User: A phenylalanine stands out at this site, where several binder side chains gather around its ring. The target is a DUF2147 domain-containing protein from Bacteroidota, paired with a 65-residue minibinder.

Target: MKRYLILLLVVFASTATRAQNHADKIIGVWLNEEKTTKIEIFKNGSSYSGKVIWLAQLNDVNGNPRLDKNNPDPDKRNQKILGLTIITGLKYSKNKWSGGSIYGPNRGQYANCSLILKSSGELQITVTKGVFSETKIWTKI

Starting binder: MELTDEQKLQAAGTRLKELLGEDKLKEWQKENGSVFGDFIGFDNSKSDKELAELIVKFIERKLAQ

How do they meet?

Advisor: That phenylalanine is the target's F132, and all three binder helices touch it. The loop between the binder's second and third helices lies across the neighbouring target strands and loops. All structures and binding effects here are computed predictions, not experimental findings.

User: Characterise the binding outcome of Q10R with D43Y.

Advisor: Predicted binding is greatly impaired. On the binder's first helix, Q10 hydrogen-bonds to the target backbone at K129 and V131 and rests against G130 and F132, whereas arginine only grazes G130. In the loop, tyrosine loses most of the aspartate's contact with target N106. Either mutation could be responsible.

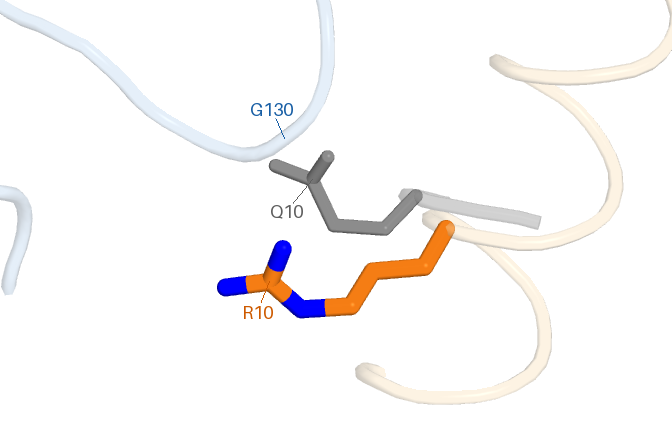
Q10R near target G130, with the old binder laid onto the new pose, the old side chain gray, the new one orange and target residues blue. The close-ups each come from a single predicted structure, whose polar contacts are dashed; a bond that most other predictions lack is treated as absent in the text.

User: K24H with L51N: gain, loss, or wash?

Advisor: A predicted gain, so this becomes the working design. Neither new side chain, on the second and third helices, steadily touches the target, and the old L51 only brushed target R107. Binder L25 now meets target V131, but the contacts offer little explanation.

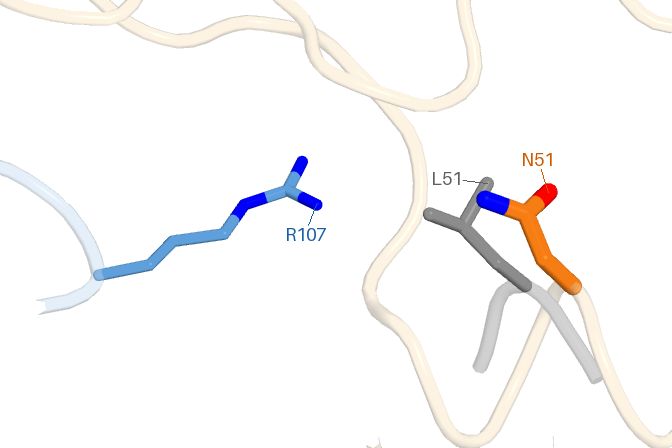
L51N beside target R107.

User: Is Q10L likely to make the binder stickier?

Advisor: Yes, it is predicted to be stickier, and it is carried forward. Leucine gives up glutamine's hydrogen bonds to the target backbone and lies against target K129 and F132. A compact nonpolar side chain may suit the aromatic ring and the lysine's hydrocarbon stem better than a polar one.

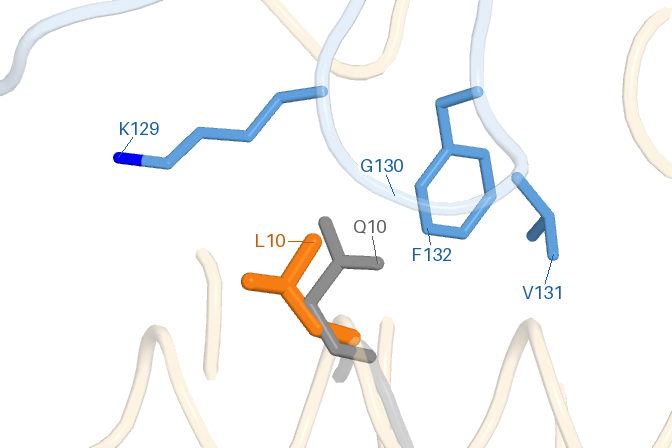
Q10L with target K129, G130, V131 and F132.

User: Does F42D sacrifice binding strength?

Advisor: No, predicted strength is preserved, but with no gain the working design stays. Both side chains at this loop position touch target Q57, so the ring appears dispensable.

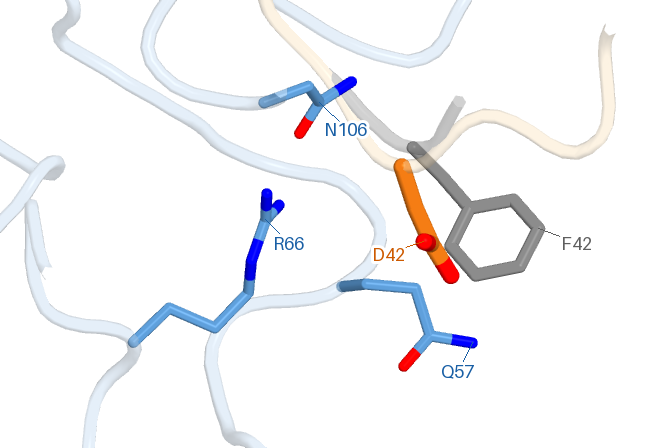
F42D near target Q57, R66 and N106.

User: Will L10Q, S34W, F39W and I40N let the binder engage more strongly?

Advisor: No, far less strongly in the prediction. In the loop, I40 fills a largely hydrophobic pocket of target T37, I39, I86, I102 and W138, which polar asparagine scarcely reaches. W39 keeps only some of phenylalanine's contacts, W34 swaps a hydrogen bond to target E134 for packing, and L10Q undoes an earlier gain. The individual costs cannot be separated.

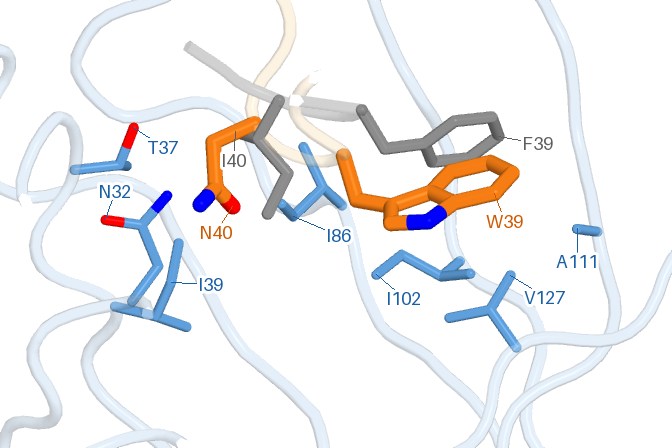
F39W and I40N among target T37, I39, I86, I102, A111 and V127.

User: With T14V and K46Y, would the binder hold on more firmly?

Advisor: No, the modelled hold is much weaker. Position 14, on the first helix, skims target V131 either way, and loop position 46 keeps its backbone hydrogen bond to target R107. The contacts do not explain the drop.

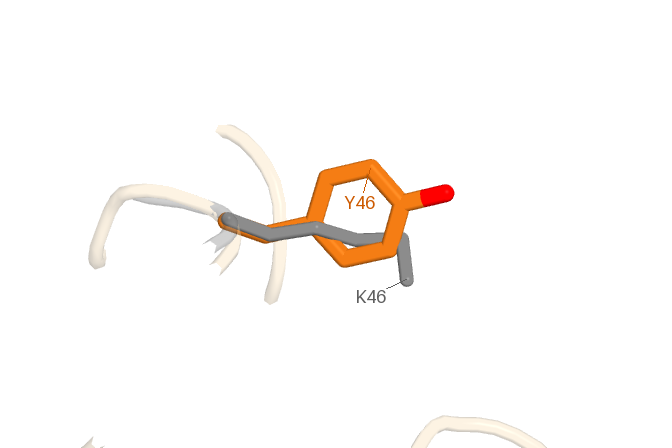
K46Y, with no target residue close enough to draw.

User: Characterise the outcome of E6H, L10E, G41P and K46R.

Advisor: Computed binding is badly impaired. On the first helix, H6 loses glutamate's salt bridge to target K129, and E10 shifts from target K129 and F132 to G130 and V131. Proline, which has no backbone NH, loses glycine's hydrogen bond to target N106, while R46 keeps the bond to R107. Several losses may add up.

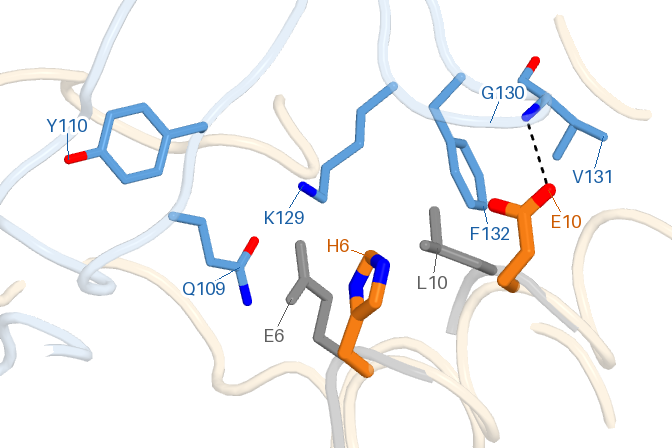
L10E and E6H near target Q109, K129, V131 and F132.

User: K46Y by itself: gain, loss, or wash?

Advisor: A predicted loss, smaller than with T14V, which suggests that T14V adds its own cost. The backbone bond to target R107 survives, but binder F39 loses touch with target Y103 and Q109. The effect may be indirect, through the loop's shape.

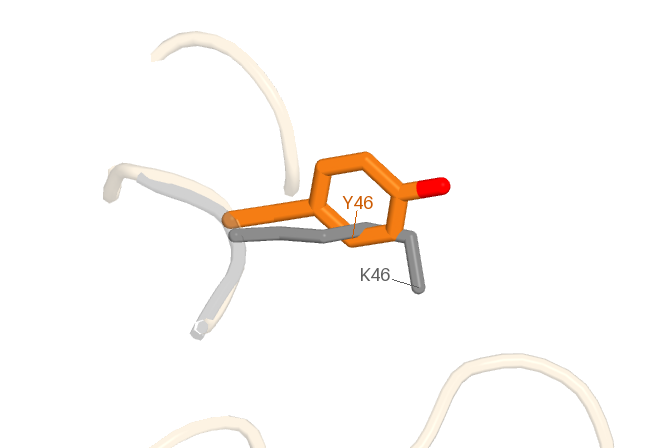
K46Y, with no target residue within drawing range.

User: Are Q29K, F36V, G37W and I40V likely to make it stickier?

Advisor: No, it is predicted to be far less sticky, and the mutant cannot be placed reliably. In the working design, Q29 on the second helix is peripheral, F36 spreads over target V127, T128, K129, F132 and E134, and G37 bonds through its backbone to target K136. Shrinking F36 and I40 while crowding position 37 could plausibly unseat the loop.

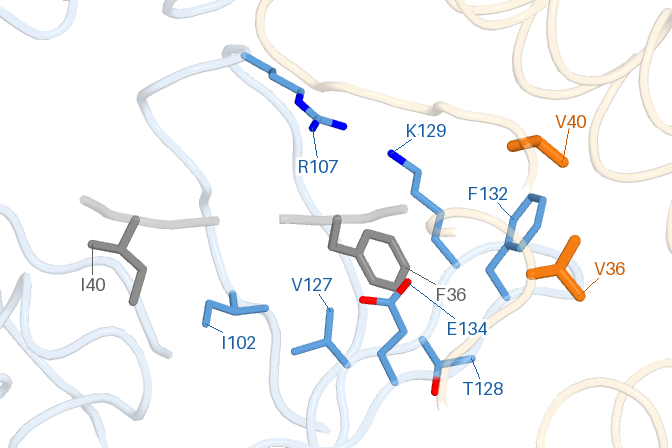
F36V and I40V laid onto the earlier design's pose, near target I102, V127, K129 and F132.

User: Do E6N, Q29V, F39N and I40Y sacrifice strength?

Advisor: Yes, a great deal of predicted strength. F39 normally covers target I102, Y103, G104, Q109 and A111, while asparagine makes no lasting contact. Y40 reaches only part of isoleucine's pocket, N6 reduces the salt bridge with target K129 to a hydrogen bond, and V29 stays marginal. Lost hydrophobic packing is a likely contributor.

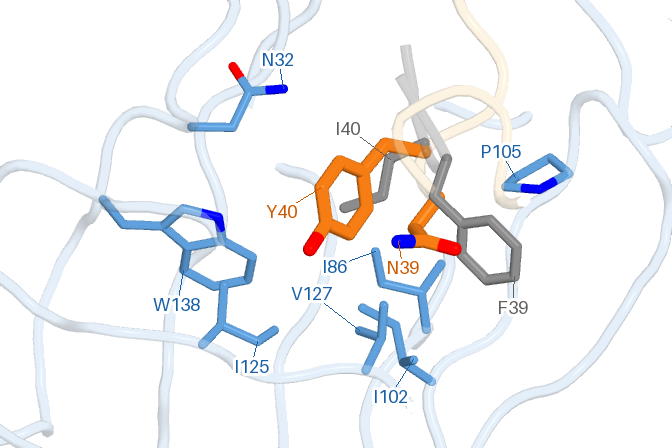
I40Y and F39N near target I86, I102, V127 and W138.

User: Will Q29L, G37I, D38H and F42S strengthen engagement?

Advisor: No, predicted engagement is far weaker, with no trustworthy pose. The replaced D38 hydrogen-bonds to target T36 and N106, and G37 to target K136. A branched side chain may not fit the backbone shape glycine allows, though no mutation is singled out.

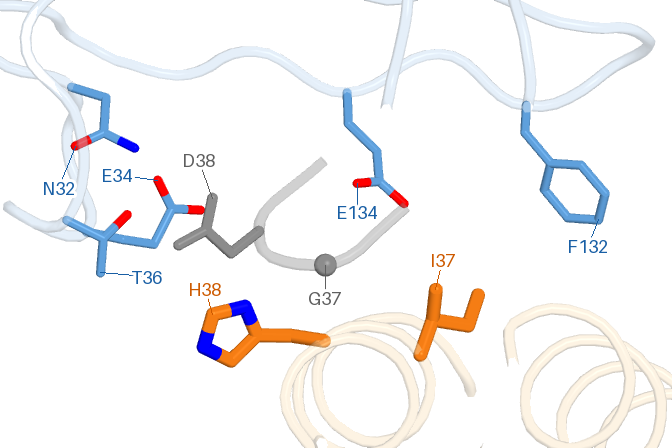
D38H and G37I laid onto the earlier design's pose, near target N32, E34, T36 and E134.

User: Given V35K, F39L, K46R and D48G, would the hold be firmer?

Advisor: No, it is expected to be much looser, and the pose shifts. K35 loses valine's contact with target F132 and its backbone bonds to R107 and E134. L39 moves over to target V127, T128, F132 and E134. On the third helix, G48 gives up aspartate's salt bridge to target R107, although R46 still bonds to that residue. Several anchors go at once.

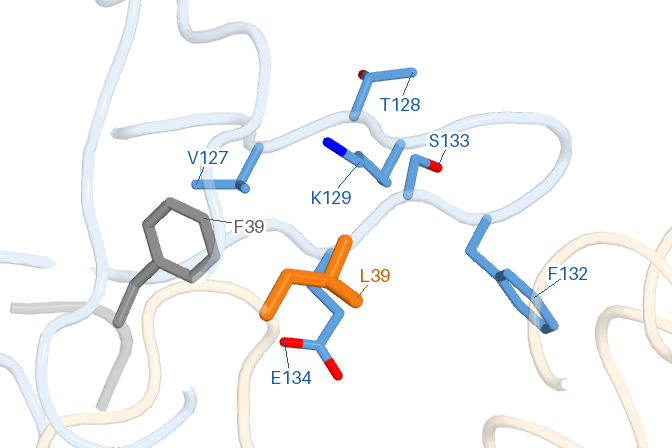
F39L near target V127, T128, F132 and E134, with the old binder laid onto the new pose.

User: Characterise the outcome of K17M, F36Y, I40H and F42H.

Advisor: Predicted binding is severely impaired, and the mutant's placement is uncertain. Before the change, K17 on the first helix touches target V131, and F42 touches target Q57. The closely packed positions 36 and 40 both gain polar groups, which may be costly to bury.

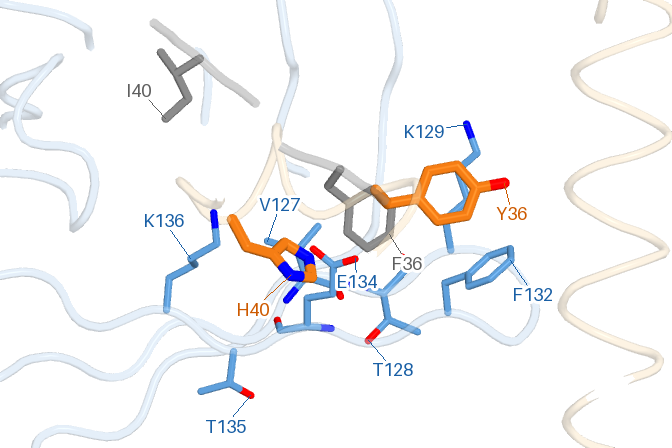
I40H and F36Y laid onto the earlier design's pose, near target V127, F132, E134 and K136.

User: W28F with G41M: gain, loss, or wash?

Advisor: A predicted wash, so neither is kept. On the second helix, F28 loses tryptophan's faint contact with target F132. M41 keeps the backbone bond to target N106 and reaches T36, L55 and R66, so there seems to be room for a side chain here.

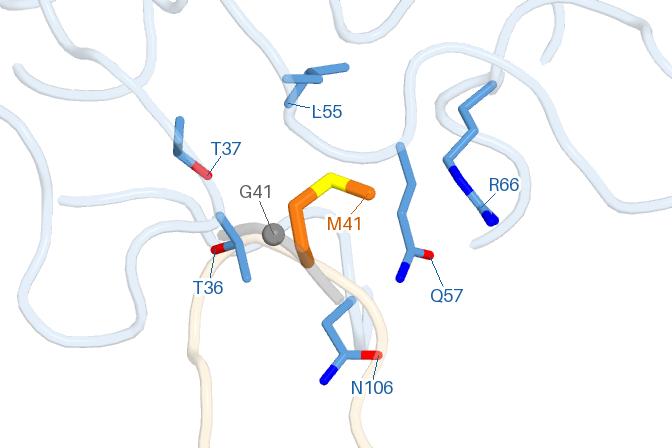
G41M near target T36, L55, R66 and N106.

User: Are L25V, W28F, F42D and I55V likely to make it stickier?

Advisor: Yes, the prediction is stickier, and all four enter the working design. V25 and F28 on the second helix now both pack against target F132, while V55 on the third draws back. D42 leaves target Q57 for a salt bridge with R66. Since F42D alone and W28F with G41M change little, the benefit may lie in the two valines or in the combination.

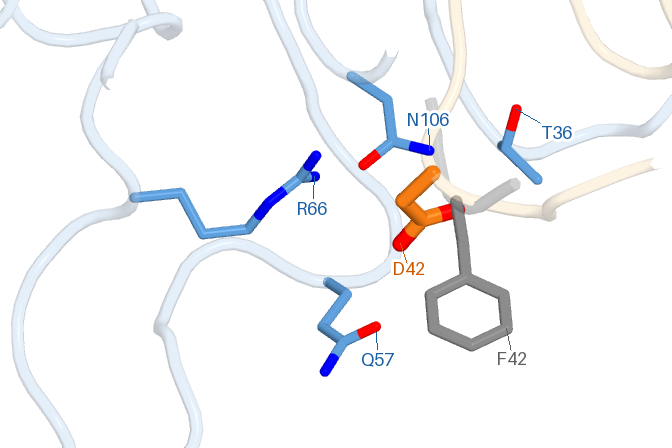
F42D near target T36, Q57, R66 and N106.

User: Does I40D sacrifice strength?

Advisor: Yes, predicted strength falls. Isoleucine contacts target N32, T37, I39, I86, I102 and W138, whereas aspartate only skirts N32, E34 and T36. This lone mutation suggests that the pocket needs nonpolar bulk, which fits the poor results of the other mutants that replace I40.

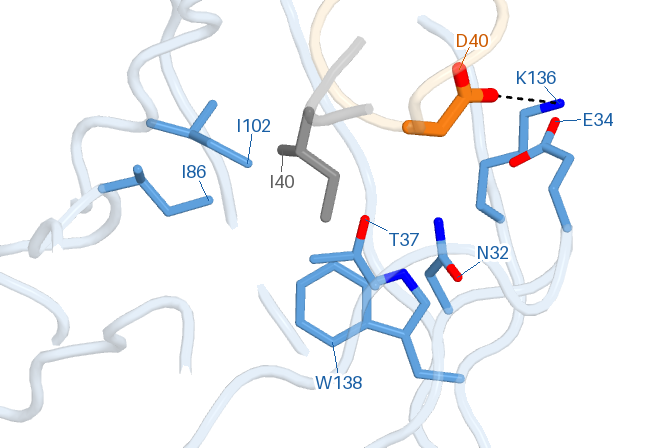
I40D with target N32, E34, I86, I102 and W138.

User: Will Q29Y, I40A, G41D and D48K give stronger engagement?

Advisor: No, modelled engagement is weaker. A40 reaches only target N32 and T37, and K48 replaces the salt bridge to target R107 with a bond to its backbone. Y29 adds contacts at target S133 and E134, and D41 bonds to N106, apparently without making up the difference.

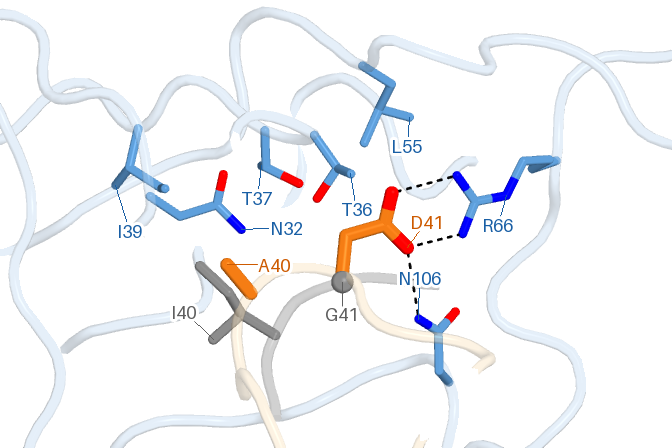
I40A and G41D near target N32, T36, T37 and N106.

User: With D38L, would the binder hold more firmly?

Advisor: No, less firmly in the prediction. Aspartate hydrogen-bonds to target N32 and T36. Leucine cannot, and moves to target G104 and V127 as the pose shifts. Those bonds probably position the loop, outweighing any repulsion from nearby target E34.

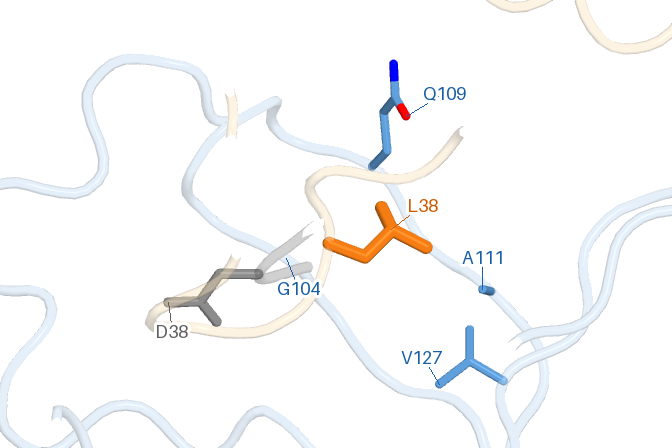
D38L near target G104, Q109, A111 and V127, with the old binder laid onto the new pose.

User: Characterise the outcome of S34E with D42Y.

Advisor: Predicted binding is about unchanged, and the working design stays. The binder's new glutamate trades a hydrogen bond to target E134 for a salt bridge with K136, but sits near the like charges of target E34 and E134. Y42 exchanges the salt bridge with target R66 for packing on T36, Q57 and R66. These trades may cancel.

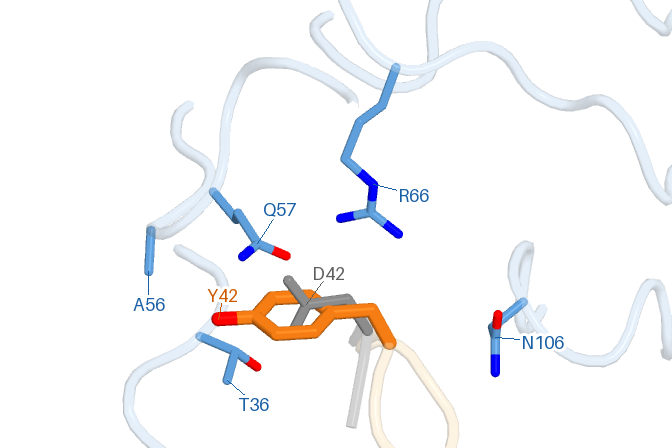
D42Y near target T36, Q57, R66 and N106.

User: Which design is best overall?

Advisor: The one carrying Q10L, K24H, L25V, W28F, F42D, L51N and I55V. It is predicted to bind far better than the start, with a confidently modelled interface.

Final binder: MELTDEQKLLAAGTRLKELLGEDHVKEFQKENGSVFGDFIGDDNSKSDKENAELVVKFIERKLAQ

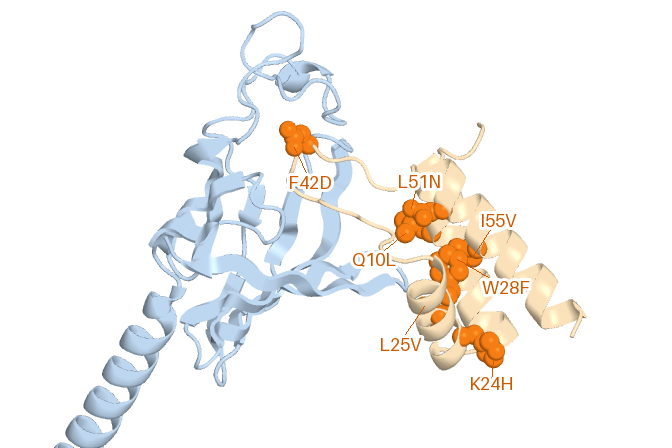
The whole final complex, with the target pale blue, the binder pale orange and side chains that differ from the start as orange spheres.

User: What does this target want from a binder?

Advisor: The predictions favor a hydrophobic core in the binder's loop: F36 against target V127 and F132, F39 over target I102 to G104 and A111, and I40 in the pocket of target I39, I86, I102 and W138. They also favor nonpolar side chains around target F132 and K129, including leucine at binder position 10.

Around that core, they favor binder D38 bonding to target N32 and T36, acids at 6 and 48 facing target K129 and R107, and a loop backbone free to bond with target R107, E134 and K136. Binder position 42 accepts acidic or aromatic residues.

The clearest things to avoid, each predicted to weaken binding alone, are aspartate at 40, leucine at 38 and tyrosine at 46. Replacing F36, G37 or F39 also looks risky, though that evidence comes only from mutants with several changes.